Researcher: The target is a HEAT repeat domain-containing protein from Enterobacteriaceae: MNDAKSIINKYRSMSDSEKIEYLRGFNSSLDLMLANFLVDIVKDKSEDELLRIEAVKILGLYRGEYNDELIKKELLKLIVDEDDDEDLKVYIINAFSLMNISESDIDFFLSVIRGEYYILVKEAAFSLLVYHKNSTPAHNALNELLNDETFGKSAKRELNL

The starting design is a 63-residue minibinder: MRRRERRARRGGMTDEEAVAIAAEILRERGAPGDEFIARFVVSFLVPDDEVEEIVEAVMRRLQ

Computed backbone of the complex, before any changes:
């Protein structure tokens, strides 16, 4: 991997079509500088939606040896933002599934499932709980969903009930 | 089905490359038999209509 500054500078010199292909070719672990740069792309509502999504994918696939709490904090803000694209929110949640998940993260995604969100966003949050079901907080969250009209049958199945 | 240019494939990646990359990511995460994590990983590498096929291949490779 080239250093983060070299990657950032190269990206900034590219056209949008070149940027898409550049991000799609990324296959290295991240350091914090590069992770923060990718977060800046995800946060930029003026950026092409495809670029924002590709940046989210990289954050999930190639996380590095850094504390991801700052990254997660910024991504959570985008999920609750009513003005942001629903497809982006789905990708953010799926990227979260590949990160270190705390009890407070689980509580947040349970609130997404119960809240006023698009069904695809809720489904992504449910899948996050399922993936982490061996953790006590996610297991408990699935139990809380057993009577949910939308997800109750799926929760029962995942808990082997 | 058509798995062509408008699809969100990474860097001209072939099916075999996607399988290899996904398998390595699962292995590095200590999850070589975890179909759910494989689905998340693969969904980031290949278009949606290819995900199940590639997940199946990844699971076979890791078994």
């Amino acid at each position: 991997m080239n250093d983060a500054k070299s990657i950032i500078n190269k990206y900034r010199s590219m056209s949008d079509s070149e940027k898409i292909e550049y991000l799609r070719g990324f296959n290295s672990s991240l350091d914090l500088m590069l992770a923060n740069f990718l977060v800046d792309i995800v946060k930029d509502k003026s950026e092409d939606e495809l670029l924002r999504i590709e940046a989210v994918k990289i954050l999930g696939l190639y996380r590095g040896e850094y504390n991801d709490e700052l990254i997660k904090k910024e991504l959570l803000k985008l999920i609750v933002d009513e003005d942001d694209d629903e497809d982006l929110k789905v990708y953010i949640i799926n990227a979260f599934s590949l990160m270190n998940i705390s009890e407070s993260d689980i509580d947040f995604f349970l609130s997404v499932i119960r809240g006023e969100y698009y069904i695809l966003v809720k489904e992504a949050a449910f899948s996050l709980l399922v993936y982490h079901k061996n953790s006590t907080p996610a297991h408990n969250a699935l139990n809380e969903l057993l009577n949910d009209e939308t997800f109750g049958k799926s929760a029962k199945r995942e808990l082997n009930l | 089905m058509r798995r062509r240019e408008r699809r969100a494939r990474r860097g001209g990646m072939t099916d075999e490359e996607a399988v290899a990359i996904a398998a390595e990511i699962l292995r590095e995460r200590g999850a070589p038999g975890d179909e759910f994590i494989a689905r998340f990983v693969v969904s980031f590498l290949v278009p949606d209509d290819e995900v199940e096929e590639i997940v199946e291949a990844v699971m076979r490779r890791l078994q």

How does it sit?

Modeller: All structures and binding outcomes here are computed, not measured. The binder's second helix lays F36, I37, F40, V41, F44 and L45 across a largely hydrophobic target surface around L61, L98 and Y131. From the first helix, I25 rests against target L61, and R29 hydrogen-bonds to the target backbone at G60 and L98.

Researcher: Each round is compared with the parent, the best design so far. What does R29V do?

Modeller: Computed binding goes down. Valine cannot make arginine's side-chain hydrogen bonds to the target backbone, which may contribute, but the variant has no reliable pose to check.

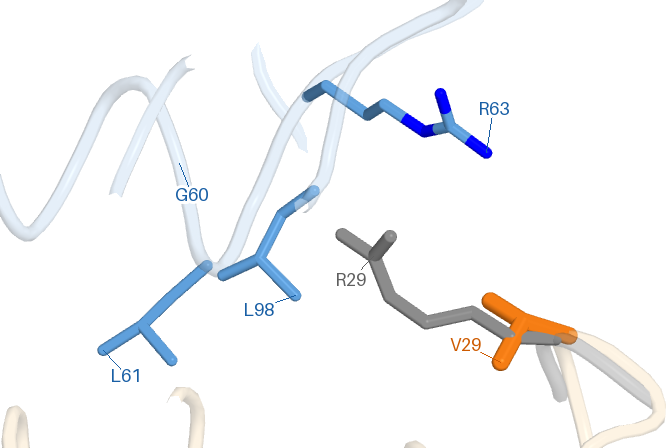
R29V laid onto the parent's pose near target G60, L61, R63 and L98, with the old side chain gray, the new one orange and target residues blue. In every panel, a dashed line is a polar contact in that particular model; the text goes by what most predictions agree on, which may be fewer bonds.

Researcher: And V41R, in the second helix?

Modeller: It is a large predicted loss, with no dependable placement. Valine nestles against target L61 and L98, where a long, charged side chain is probably hard to accommodate.

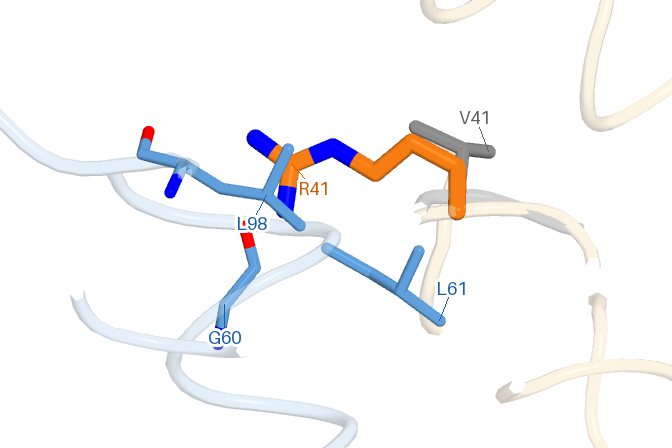
V41R on the parent's pose, beside target L61 and L98.

Researcher: What about I21E, in the first helix?

Modeller: It is far superior by the score and becomes the parent. Isoleucine only grazes target Y62, whereas glutamate lies against it and forms a hydrogen bond, plausibly because a carboxylate suits the tyrosine hydroxyl. Binder I25 also gains contact with that tyrosine.

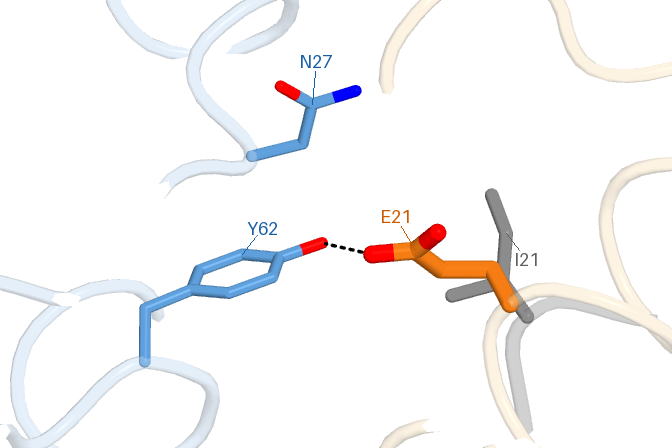
I21E with target N27 and Y62.

Researcher: How does I25Y fare, one turn along?

Modeller: Computed binding drops sharply. Isoleucine fits against target L61 and Y62, and a bulkier ring may crowd them, though the variant's position is uncertain.

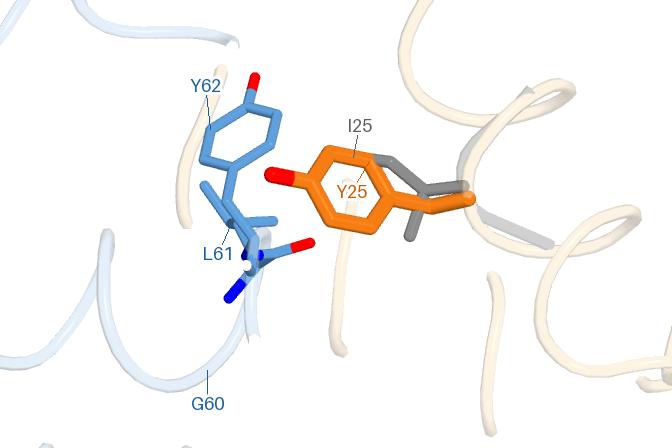
I25Y on the parent's pose, near target L61 and Y62.

Researcher: What happens with R10F/L45F?

Modeller: The pair is predicted to be strongly deleterious. In the parent, loop residue R10 forms a salt bridge with target E54 and hydrogen-bonds to the target backbone at L23 and F26, while binder L45 meets target L61. Phenylalanine cannot supply those polar bonds, but the variant has no trustworthy pose, and either substitution could be responsible.

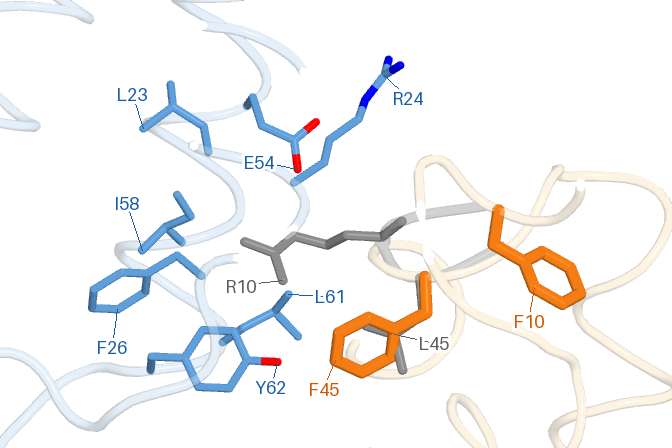
R10F/L45F on the parent's pose, with target L23, F26, E54 and L61.

Researcher: And F36V/F44G, both in the second helix?

Modeller: That variant is far inferior by the score and cannot be placed reliably. Binder F36 leans on target Y131, and F44 sits among target K57, L61, Y91, N94, A95 and L98. Glycine would vacate that pocket and may loosen the helix, although its effect cannot be separated from valine's.

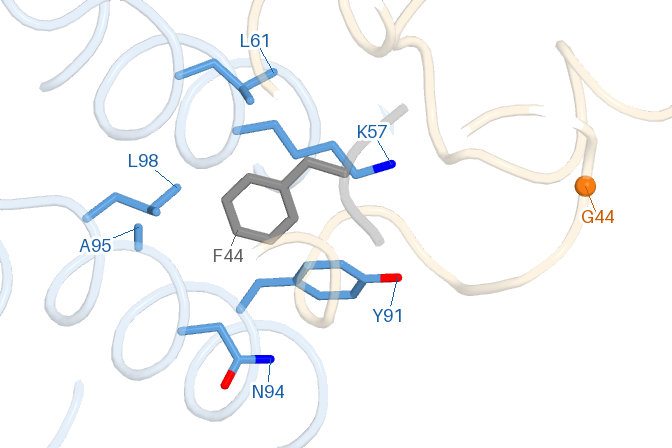
F44G on the parent's pose, among target K57, L61, Y91 and L98.

Researcher: What does R7S do in the N-terminal loop?

Modeller: It is predicted to be neutral, so the parent stays. Arginine has no stable partner, and serine merely brushes target K57 and Y91. Binder R6 gains contact with target I53, a backbone hydrogen bond to K57 and a salt bridge with D85, without evident benefit.

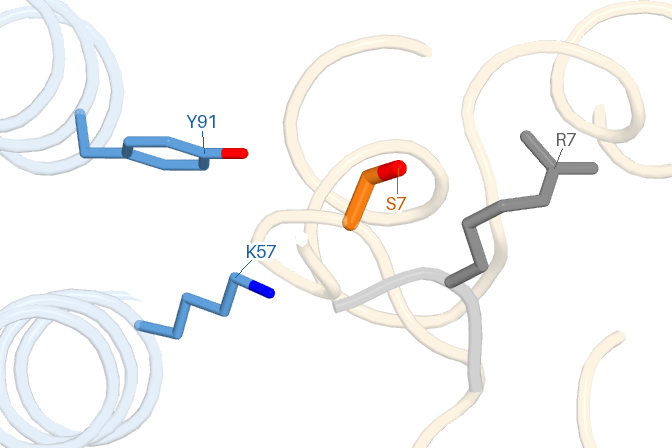
R7S near target K57 and Y91, with the parent laid onto the new pose.

Researcher: How about R10K/I37K?

Modeller: Computed binding falls steeply, and the pose changes. Neither lysine holds a contact, so R10's network and I37's packing against target Y131 both disappear. Lysine keeps arginine's charge but lacks its branched hydrogen-bonding group, and at 37 it replaces a nonpolar surface with a charged one. Either could matter.

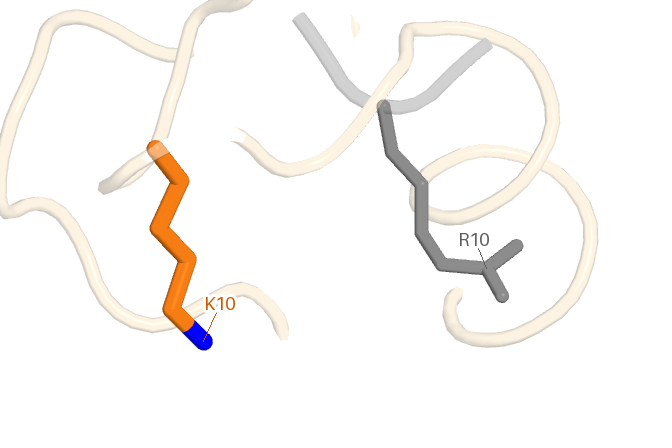
R10K with the parent laid onto the new pose and no target residue close enough to draw.

Researcher: And reversing a charge with R29E?

Modeller: That brings a large predicted loss and no reliable pose. In this parent, arginine donates hydrogen bonds to the target backbone at G60, L61 and L98. Nearby target R63 might seem to invite an acid, but the backbone carbonyls probably disfavor one.

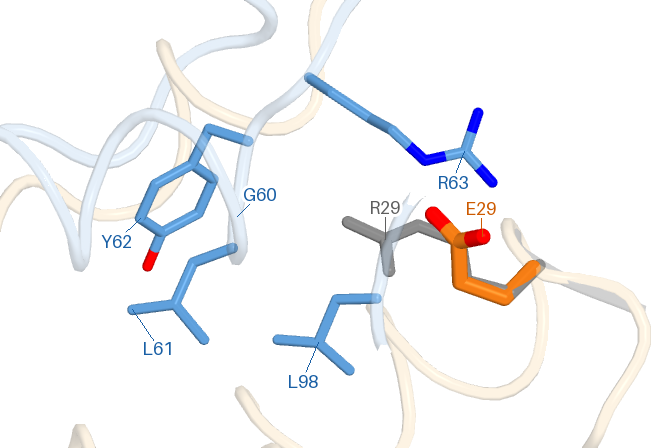
R29E on the parent's pose, with target G60, L61, R63 and L98.

Researcher: What about R2A, near the start of the chain?

Modeller: Computed binding is essentially unchanged, and the substitution is not kept. Arginine only skims target E49, and alanine skims D48 and E49, so little seems to be at stake.

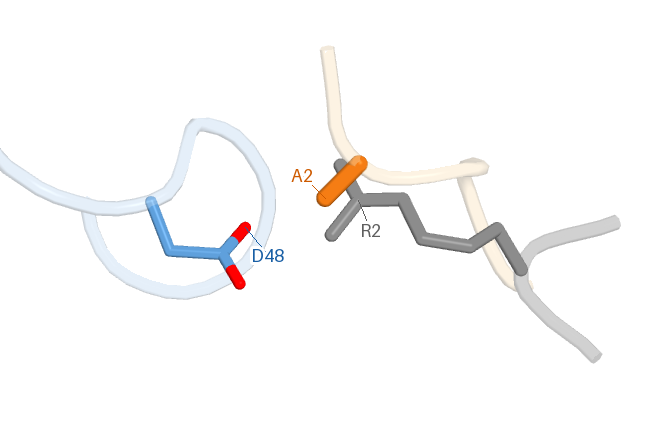
R2A near target D48, with the parent laid onto the new pose.

Researcher: And R2W at the same position?

Modeller: It is predicted to be strongly deleterious. Tryptophan finds no lasting partner, and binder L45 loses contact with target L61. Since alanine is tolerated, the large aromatic group is a likelier cause than the missing charge, but the local contacts do not explain a loss this size.

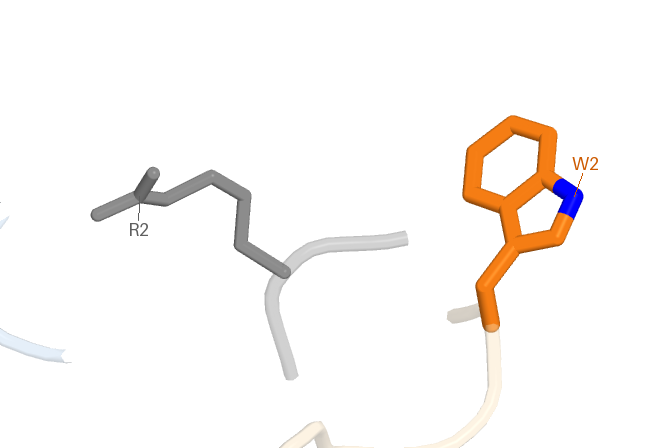
R2W with the parent laid onto the new pose and no target residue within drawing range.

Researcher: What comes of R7S/E24R?

Modeller: A predicted gain, and both substitutions enter the parent. Binder residue 24, in the first helix, goes from no stable contact to lightly touching target N27 and Y62. Binder S7 and R6 behave as with R7S alone. Because that was neutral, E24R appears to make the difference, by itself or together with serine, though such faint contacts hardly explain why.

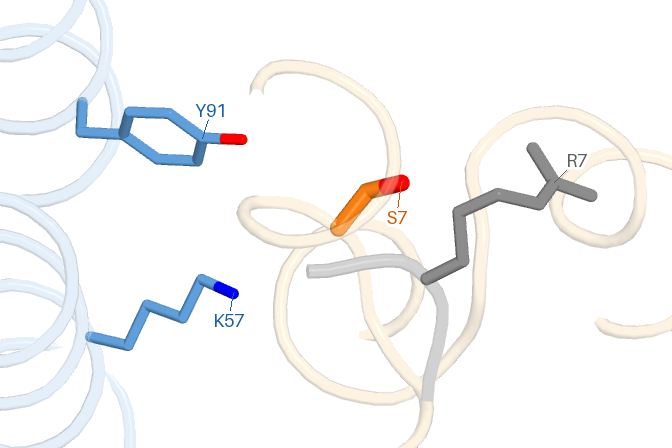
R7S beside target K57 and Y91, with the previous parent laid onto the new pose.

Researcher: How does F44D compare with this parent?

Modeller: It is far inferior by the score. Aspartate still reaches target K57 and L61 but gives up Y91, N94, A95 and L98, and binder E5 and R6 lose backbone hydrogen bonds. A small, charged group seems a poor filling for this pocket, even beside a lysine.

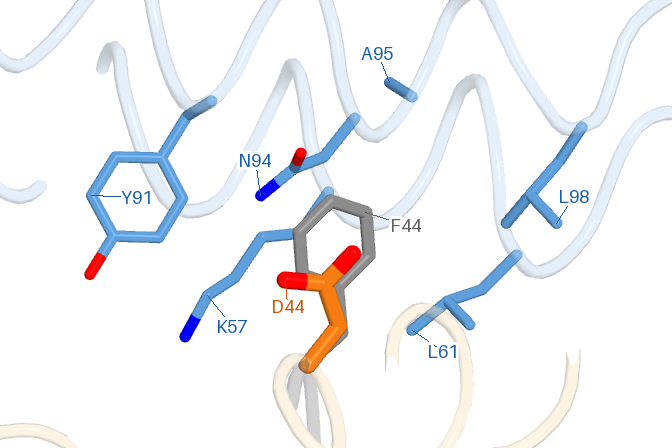
F44D with target K57, L61, Y91, N94, A95 and L98.

Researcher: And R29A/F40Y, one in each helix?

Modeller: Together they are predicted to be neutral, and neither is kept. Alanine gives up R29's hydrogen bonds. Tyrosine preserves F40's packing and adds a hydrogen bond to target S97, while binder R24 gains one to the backbone of target N27. These may compensate, or alanine may simply suit position 29 better than valine or glutamate does.

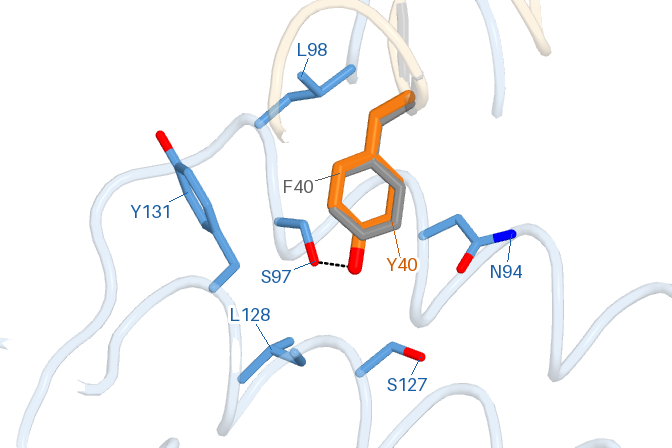
F40Y with target N94, S97, L98 and Y131.

Researcher: What does I37V do?

Modeller: Computed binding stays about level, leaving the parent in place. Isoleucine rests on target L98 and Y131, while the shorter valine only just reaches L98. Full packing here appears dispensable.

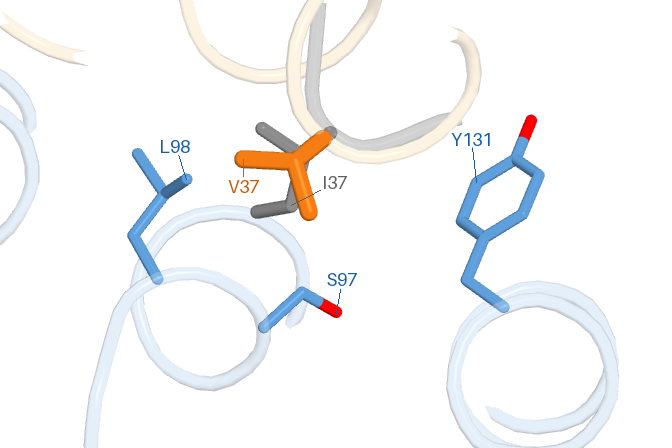
I37V near target S97, L98 and Y131.

Researcher: And I37A/F44W?

Modeller: The result is a large predicted loss. Alanine keeps target Y131 but loses L98, and tryptophan touches the same residues as phenylalanine. Binder F36 gains target S127, while binder R6 loses its salt bridge with target D85 and its packing on L50 and Y91. The larger ring may displace that loop, but this round does not isolate it.

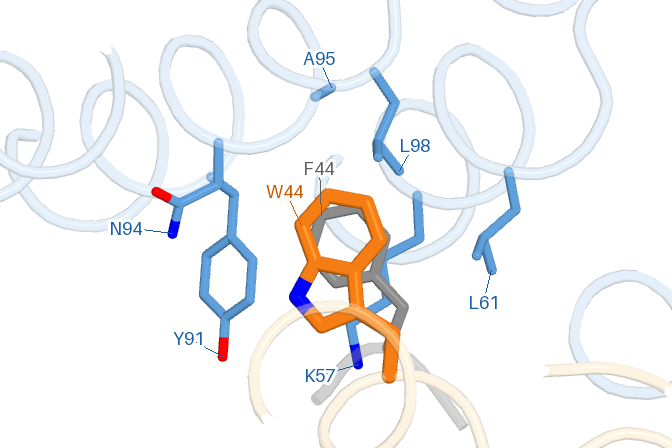
F44W among target K57, L61, Y91 and L98.

Researcher: How does V41Y turn out?

Modeller: It is inferior by the score. Tyrosine retains target L98 but loses L61, as does binder I25. Binder R29 trades hydrogen bonds to the target backbone at G60 and L98 for one at R63. Together with V41R, this suggests limited room at position 41.

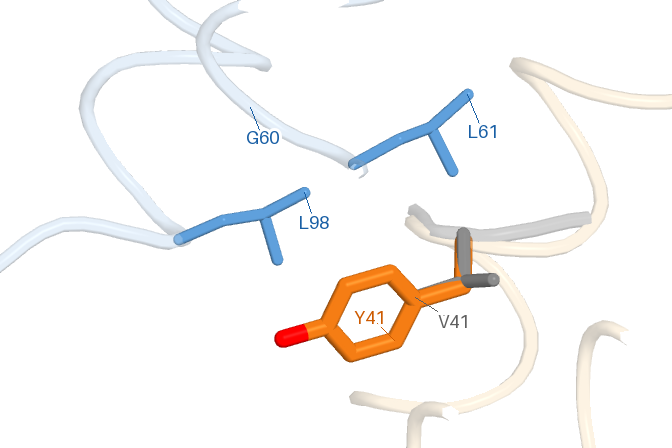
V41Y with target G60, L61 and L98.

Researcher: What about F40T?

Modeller: Computed binding goes up, and the substitution is kept. Threonine holds on to target N94 and L98 while releasing S97 and Y131, and binder F36 now settles against target S97 and S127. The smaller side chain may make room for that neighboring ring.

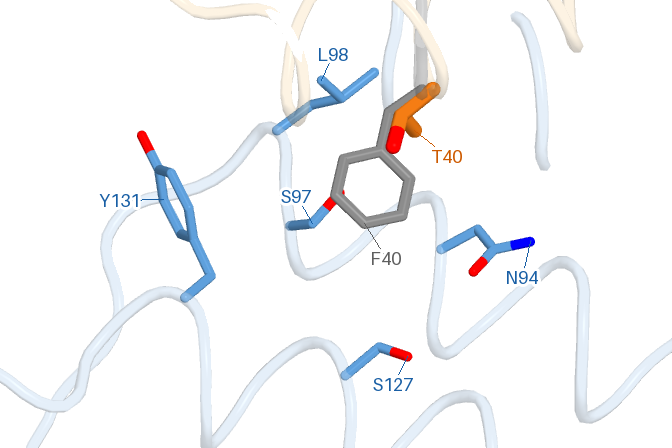
F40T with target N94, S97, L98, S127 and Y131.

Researcher: Which design ranks best overall?

Modeller: The one carrying R7S/I21E/E24R/F40T, which is far superior to the start by the score and has a confidently predicted interface: MRRRERSARRGGMTDEEAVAEAARILRERGAPGDEFIARTVVSFLVPDDEVEEIVEAVMRRLQ

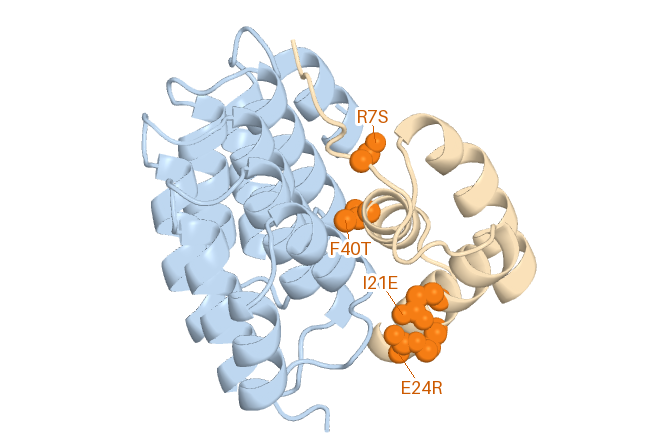
The final complex, with the target pale blue, the binder pale orange and side chains that differ from the start as orange spheres.

Researcher: So what does this target want from a binder?

Modeller: The predictions favor a closely fitted nonpolar core over target L61 and L98, with phenylalanine at binder position 44, a compact valine at 41, and aliphatic residues at 25, 37 and 45. Position 37 tolerates valine, and 40 does better with threonine than phenylalanine, with binder F36 packing alongside.

Around that core, they favor glutamate at 21 to hydrogen-bond with target Y62, and arginine at binder position 24, tested only with S7. The best design also keeps R10 against target E54 and the nearby backbone, R6 against the acidic target residues E49, D85 and D87, and R29 against the target backbone, although alanine there is tolerated alongside F40Y.

They disfavor long or bulky side chains at 41, tyrosine at 25, aspartate at 44, valine or glutamate at 29, and tryptophan at 2. Replacing binder R10, or putting glycine or tryptophan at 44, also looks risky, though that evidence comes only from paired substitutions.